Nanobody mutations against proteasome assembly chaperone 3

The target is proteasome assembly chaperone 3 from Entelegynae, or possibly one domain of it.

Target sequence: MKDIEQRWDISSKTGKGVVGGRCTEIAVTEFRNKYFIIITDCGKIGSMVQVQMENSSGETICNSKVLFGIDKPEVLAVASSLAEICKFRKTVVFGLSLKLYSGQTVKELKDLLIEVIGAEQST

Starting nanobody sequence: QVQLVESGGSLVQPGGSLRLSCAASGRTSSIYTVGWFRQAPGKEREFVAAIYLNVGSPNYADSAKGRFTLSRDNTKNTVYLQMNSLKPDDTAVYYCAAQVYLSSGLGPENYDYWGQGTQVTVSS

In silico complex, binder last:
Amino acid sequence: MKDIEQRWDISSKTGKGVVGGRCTEIAVTEFRNKYFIIITDCGKIGSMVQVQMENSSGETICNSKVLFGIDKPEVLAVASSLAEICKFRKTVVFGLSLKLYSGQTVKELKDLLIEVIGAEQST
Amino acid sequence: QVQLVESGGSLVQPGGSLRLSCAASGRTSSIYTVGWFRQAPGKEREFVAAIYLNVGSPNYADSAKGRFTLSRDNTKNTVYLQMNSLKPDDTAVYYCAAQVYLSSGLGPENYDYWGQGTQVTVSS
Repeated sequence: MKDIEQRWDISSKTGKGVVGGRCTEIAVTEFRNKYFIIITDCGKIGSMVQVQMENSSGETICNSKVLFGIDKPEVLAVASSLAEICKFRKTVVFGLSLKLYSGQTVKELKDLLIEVIGAEQST
Repeated sequence: QVQLVESGGSLVQPGGSLRLSCAASGRTSSIYTVGWFRQAPGKEREFVAAIYLNVGSPNYADSAKGRFTLSRDNTKNTVYLQMNSLKPDDTAVYYCAAQVYLSSGLGPENYDYWGQGTQVTVSS
């Protein structure tokens, strides 16, 4: 029986940039078994999307579903595309709210997300 | 796949300087992060410094700050560790490692490929 109060190593990083011409905020929190990534250009969360990343036989399998909120194909497509092109090794839960969900948005979000994760750690 | 080859390890007097190189080959476009670790005899491997290649932001262990500098040459797929003001405690085998999955962690468990190591010895 596991003690649910067992502590995880938690790392959290935040940043801002311009995506689709709009000020976009990203917050990344790493848990033992998943990432929690907030991406918003309006300060709210419209959808929570889980993307499961499984590496089997040298291949990465990406499965996504909306946990709650706006459930549109373009939201799922951006979430799954972003997780796939970034190559996370854990499940990612995205909290998303963007004015525009497009392929160009995915490219700009990847660059911003990498910048947020790769930023110098200042404390 | 990715191959990493370290070079530049040498015997140096206390207070001296060395520059280590980590040359990457293979599927280098898949590399997010290059890190340096070191291991002294009888000790666990310890983080020294890492750089996220697309961002160019280096991170240093406390023992390296102010003395060591990471830099990169994208034209050669090479990352350098400039080590200044070397101390006997810096004596170790230095390892280069690469992350090919995007990760916010820099501990050794987040690195997928490792070089064979280069010996640095600091003694009078």

The site spans helices, strands and loops. Initially, the nanobody's CDR1 and CDR2 meet the target helix around Ile114, while CDR3 reaches the Lys87–Arg89 loop and the strand residues Glu30 and Tyr35. Numbering is sequential along each chain, not by an antibody scheme.

All structures and effects here come from computation and interface scoring, not from experiment. Every mutation is in the nanobody, and each mutant is made from and compared with the incumbent, the best design so far.

Mutant 1. Changing valine 55 to isoleucine (CDR2) and leucine 102 to phenylalanine (CDR3) is expected to hurt greatly. Val55 rests on target Glu115 and Gly118, and Leu102 sits among target Cys86, Phe88, Ile114 and Ile117. The mutant has no reliable pose; either larger side chain might crowd its site.

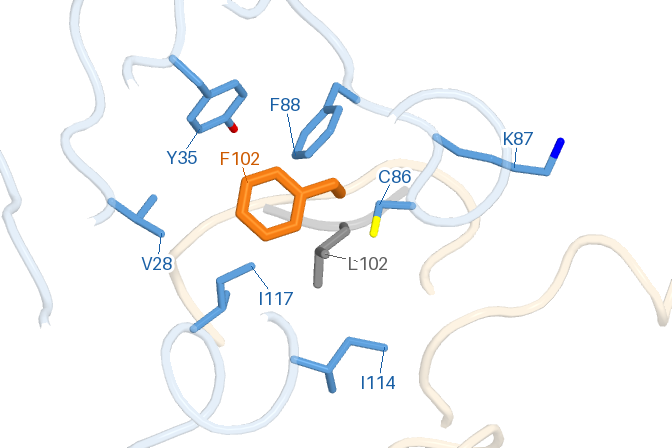
Leucine 102 to phenylalanine near target Cys86, Phe88, Ile114 and Ile117, with the old side chain gray, the new one orange and target residues blue. Throughout, dashed lines are the polar contacts of just the one model drawn; the text counts only contacts that most of the models share.

Mutant 2. Valine 100 to glutamate, in CDR3, is far inferior by the score. Valine only grazes target Lys87. Although glutamate could in principle pair with that lysine, no dependable complex is predicted, and so faint a contact does not explain why.

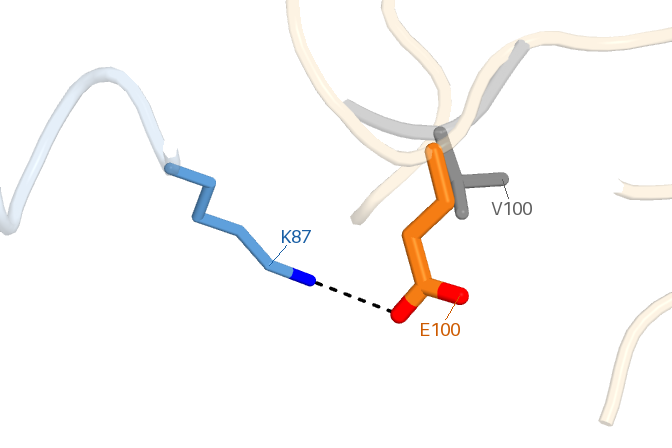
Valine 100 to glutamate beside target Lys87.

Mutant 3. With glycine 105 to phenylalanine in CDR3, the design is much inferior by the score. Glycine just brushes target Glu30, and with the ring added, the nanobody's placement becomes uncertain. The loop may not accommodate phenylalanine in this background.

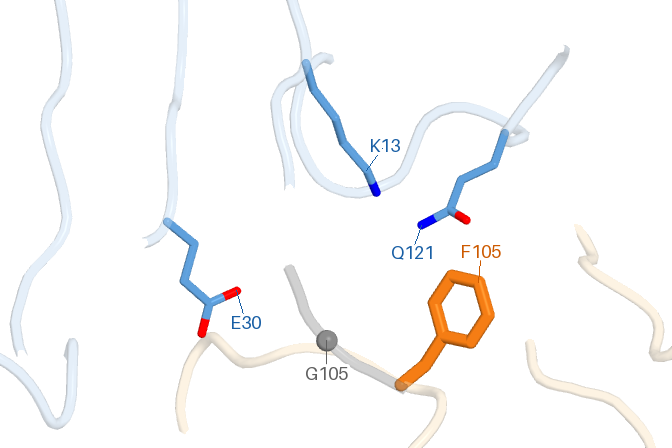
Glycine 105 to phenylalanine, overlaid on the earlier pose, near target Lys13, Glu30 and Gln121.

Mutant 4. Two CDR2 mutations, serine 57 to asparagine and asparagine 59 to tyrosine, are together expected to hurt badly. Both original residues skim target Glu120, and Ser57 also skims target Gly118. No clear binding pose emerges, and the two effects cannot be separated.

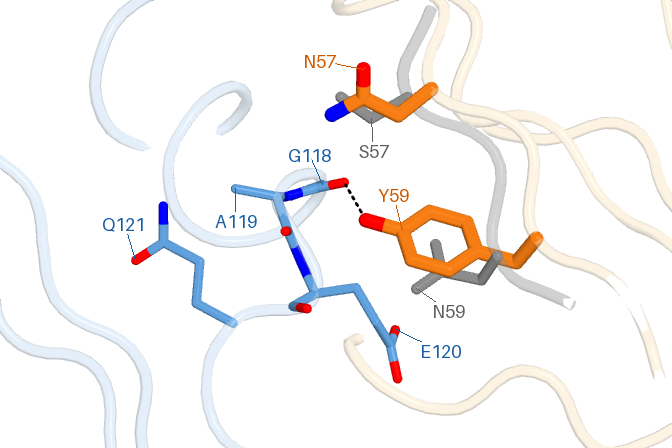
Serine 57 to asparagine and asparagine 59 to tyrosine beside target Gly118 through Gln121.

Mutant 5. Tyrosine 32 to phenylalanine, in CDR1, is inferior by the score. Tyrosine lies against target Ile114 and hydrogen-bonds to the backbone of target Cys86. Phenylalanine touches both but lacks the hydroxyl, which may account for the decline. Nearby, Leu102 shifts its backbone hydrogen bond from target Lys87 to Cys86.

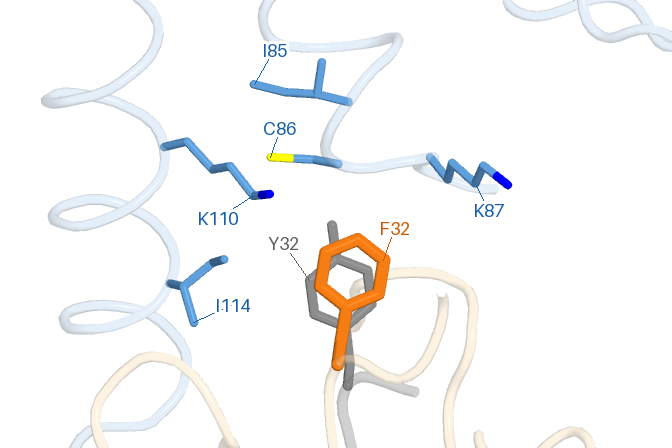
Tyrosine 32 to phenylalanine near target Cys86, Lys87 and Ile114.

Mutant 6. In CDR2, tyrosine 52 to glutamate is expected to hurt severely. The tyrosine ring covers target Ile117 and Gly118, a nonpolar patch probably ill suited to a carboxylate. The mutant cannot be placed with confidence.

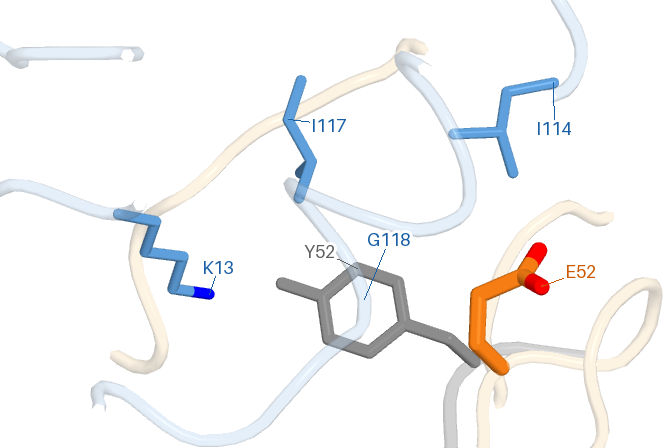
Tyrosine 52 to glutamate near target Ile114, Ile117 and Gly118.

Mutant 7. Tyrosine 52 to tryptophan proves far inferior by the score. It too leaves no trustworthy pose, although it remains aromatic. The two substitutions suggest that the patch at target Ile117 and Gly118 is sensitive to shape as well as polarity.

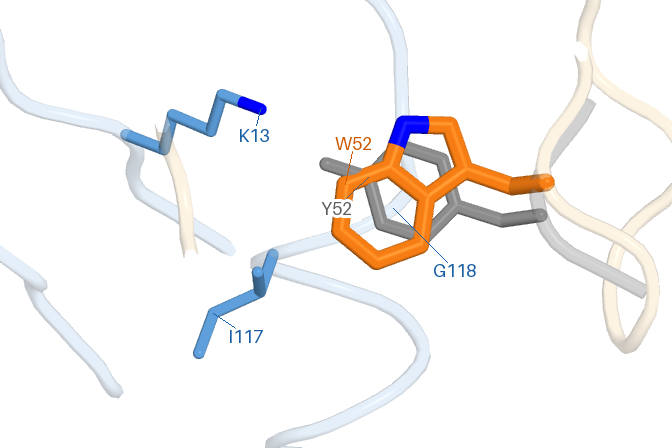
Tyrosine 52 to tryptophan near target Lys13, Ile117 and Gly118.

Mutant 8. Leucine 102 to tryptophan is expected to hurt. The indole retains target Phe88 and Ile117 and reaches Lys13 and Tyr35, but gives up Cys86 and Ile114. Despite new backbone hydrogen bonds to target Tyr35 and Arg89, the bulkier residue seems to fit this hydrophobic cluster less well.

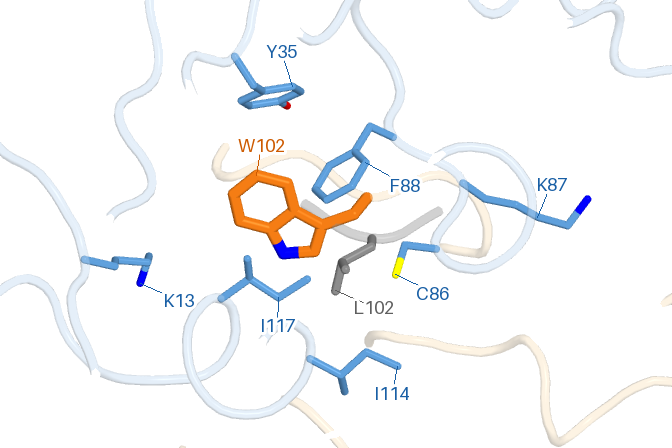
Leucine 102 to tryptophan among target Lys13, Tyr35, Phe88 and Ile117.

Mutant 9. Glycine 105 to methionine is superior by the score and becomes the incumbent. Where glycine hardly met target Glu30, methionine lies across target Asp9, Ile10, Glu30 and Phe31, and its backbone hydrogen-bonds to Glu30. Neighboring Ser103 also gains a bond to Glu30. The flexible, nonpolar chain plausibly covers surface that was unused.

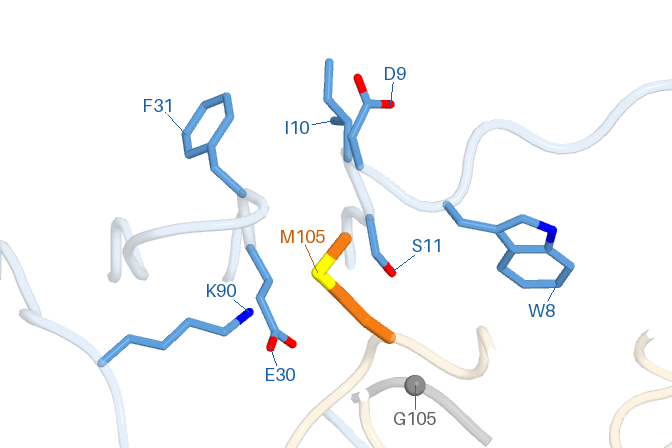
Glycine 105 to methionine near target Asp9, Ile10, Glu30 and Phe31.

Mutant 10. Serine 104 to asparagine, in CDR3, comes out inferior by the score. Serine hydrogen-bonds to target Ser11 and Glu30 through both side chain and backbone. Asparagine adds contact with Ser11 but loses the side-chain bond to Glu30, suggesting that a short hydroxyl serves this carboxylate better.

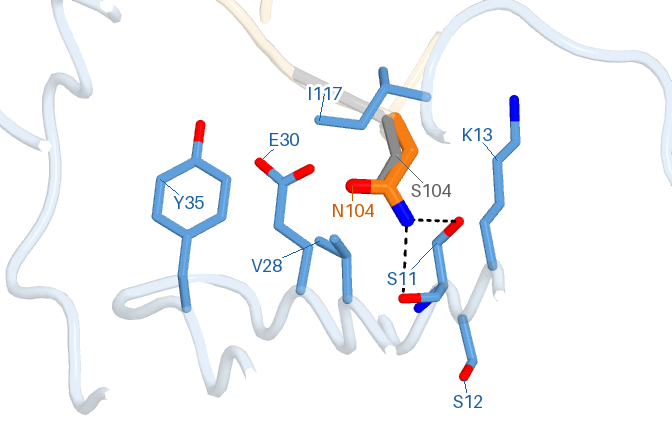
Serine 104 to asparagine near target Ser11, Lys13 and Glu30.

Mutant 11. Tyrosine 32 to phenylalanine, now alongside Met105, is expected to help and is carried forward. In this background tyrosine only contacts target Ile114, with no hydrogen bond to lose, which may explain the contrast with mutant 5. Phenylalanine nestles against target Cys86, Lys87, Lys110 and Ile114, and Leu102 gains a backbone bond to Cys86.

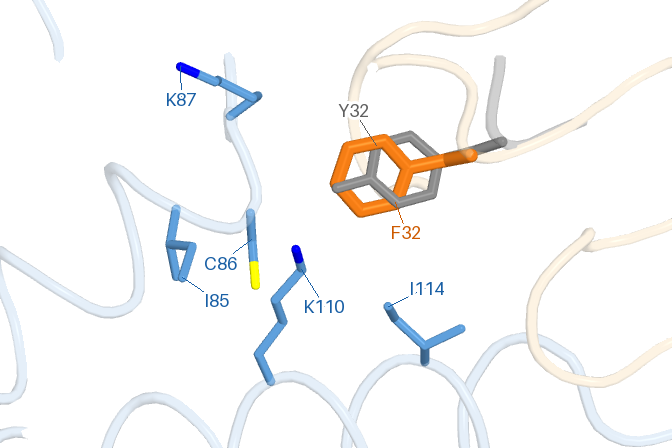
Tyrosine 32 to phenylalanine among target Cys86, Lys87, Lys110 and Ile114.

Mutant 12. Methionine 105 to phenylalanine is greatly inferior by the score. Methionine lies on target Asp9, Glu30 and Phe31, whereas the ring yields no convincing pose, as in mutant 3.

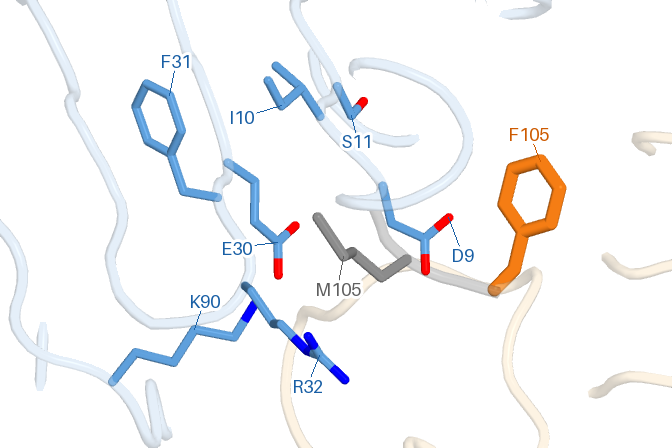
Methionine 105 to phenylalanine, overlaid on the earlier pose, near target Asp9, Glu30 and Phe31.

Mutant 13. Combining methionine 105 to phenylalanine with tyrosine 111 to phenylalanine, both in CDR3, is expected to help greatly, and this pair becomes the incumbent. Phe105 keeps methionine's contacts and adds target Ile10 and Ser11. Position 111 makes no lasting target contact before or after, yet it alone distinguishes this design from mutant 12. It may let the loop present the ring differently, though the contacts do not show how.

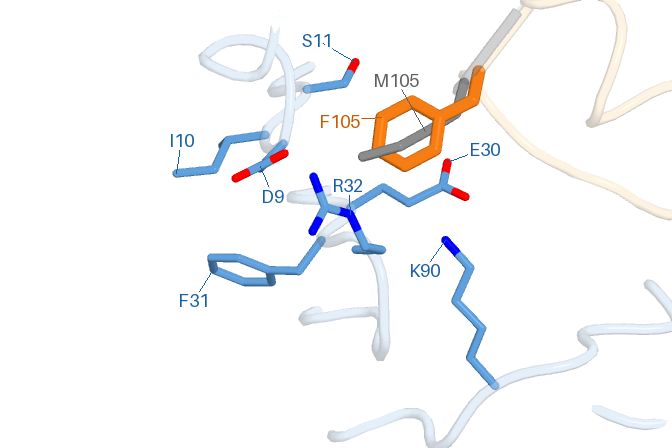
Methionine 105 to phenylalanine near target Asp9, Ile10, Ser11, Glu30 and Phe31.

Mutant 14. Aspartate 112 to asparagine, in CDR3, is expected to hurt. Aspartate forms a salt bridge with target Arg89, while the neutral amide scarcely reaches it. Their sizes are similar, so the charge is probably what matters.

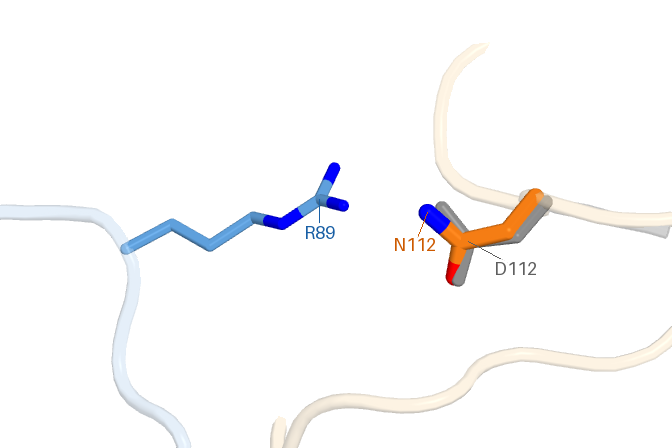
Aspartate 112 to asparagine beside target Arg89.

Mutant 15. Valine 55 to alanine together with aspartate 112 to proline is inferior by the score. Alanine stays on target Ile114 but trades Gly118 for Glu115, and proline loses the salt bridge to target Arg89. That loss agrees with mutant 14, although alanine may contribute too.

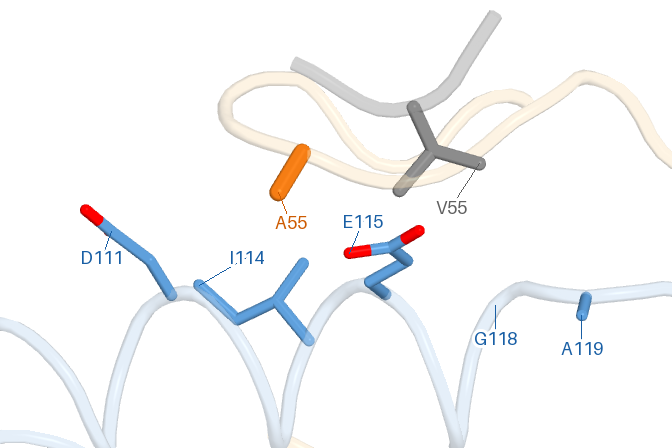
Valine 55 to alanine near target Ile114, Glu115 and Gly118.

Mutant 16. Proline 58 to threonine, in CDR2, is expected to hurt. Proline grazes target Glu120, and threonine grazes both that residue and Gly118. These contacts explain little; proline's rigidity may help shape the loop.

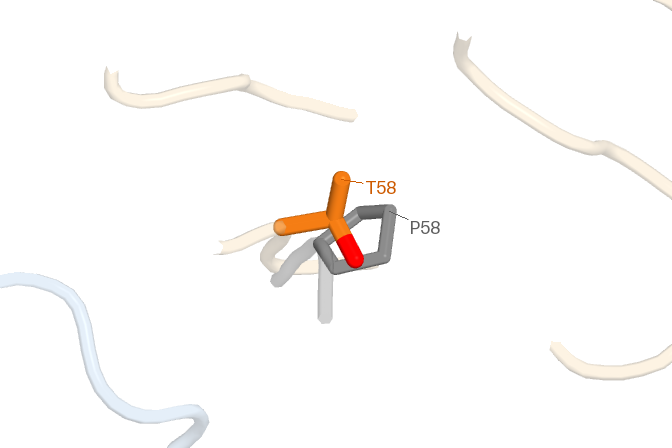
Proline 58 to threonine, with no target residue close enough to draw.

Mutant 17. Phenylalanine 32 to tyrosine plus phenylalanine 105 to tyrosine is far inferior by the score. Each adds a hydroxyl to a well-surrounded ring, the first near target Cys86 and Ile114, the second near target Ile10 and Phe31. No reliable pose remains, and this mutant cannot show which is responsible.

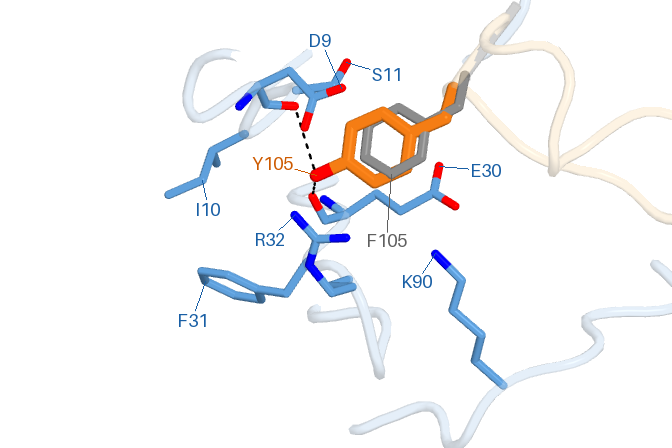
Phenylalanine 105 to tyrosine near target Asp9, Ile10, Glu30 and Phe31.

Mutant 18. On its own, phenylalanine 32 to tyrosine is expected to hurt considerably. Tyrosine retains target Cys86, Lys87 and Ile114 and hydrogen-bonds to the Ile85 backbone, but loses Lys110. A hydrogen bond here is thus no guarantee of benefit; in this background, phenylalanine's fit appears to count for more.

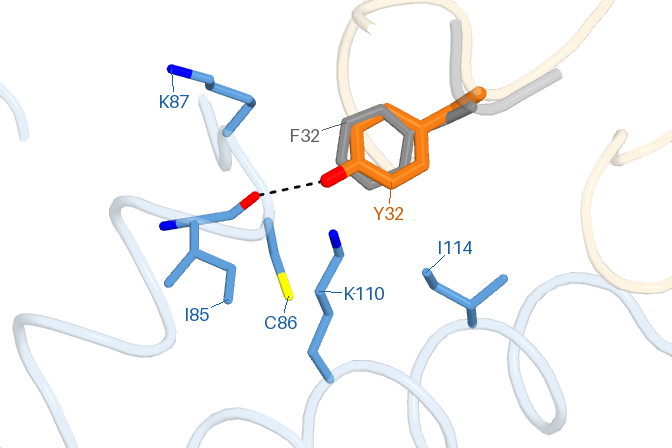
Phenylalanine 32 to tyrosine near target Ile85, Cys86, Lys110 and Ile114.

The best design is mutant 13, carrying Phe32, Phe105 and Phe111. It is far superior to the start by the score, and its interface is predicted with confidence.

Final sequence: QVQLVESGGSLVQPGGSLRLSCAASGRTSSIFTVGWFRQAPGKEREFVAAIYLNVGSPNYADSAKGRFTLSRDNTKNTVYLQMNSLKPDDTAVYYCAAQVYLSSFLGPENFDYWGQGTQVTVSS

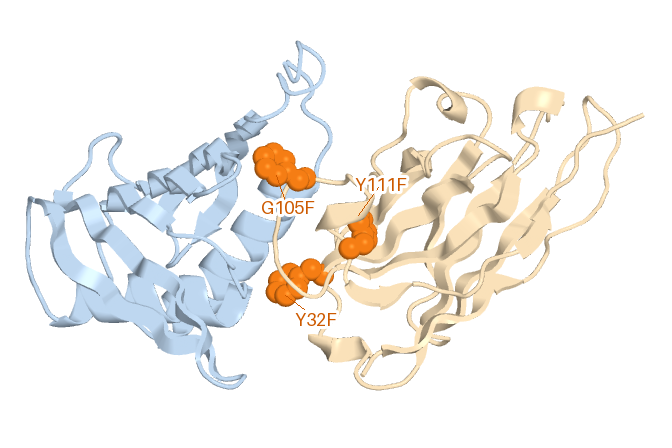
The final complex, with the target pale blue, the nanobody pale orange and side chains that differ from the start as orange spheres.

The predictions favor a hydrophobic center: nanobody Leu102 among target Cys86, Phe88, Leu113, Ile114 and Ile117, flanked by Tyr52 and Val55 on the helix around target Gly118. Phenylalanine is preferred at 32 once position 105 holds methionine or phenylalanine. At 105, covering target Asp9, Ile10 and Phe31 is expected to help, with methionine or, when Phe111 accompanies it, phenylalanine.

At the edges, the predictions favor small hydroxyls at nanobody 103 and 104 for target Glu30 and a negative charge at 112 for target Arg89. They disfavor tryptophan at 52 or 102, glutamate at 52 or 100, and the tested replacements at 57 to 59, where the final design's Asn59 bonds to the backbone of target Gly118.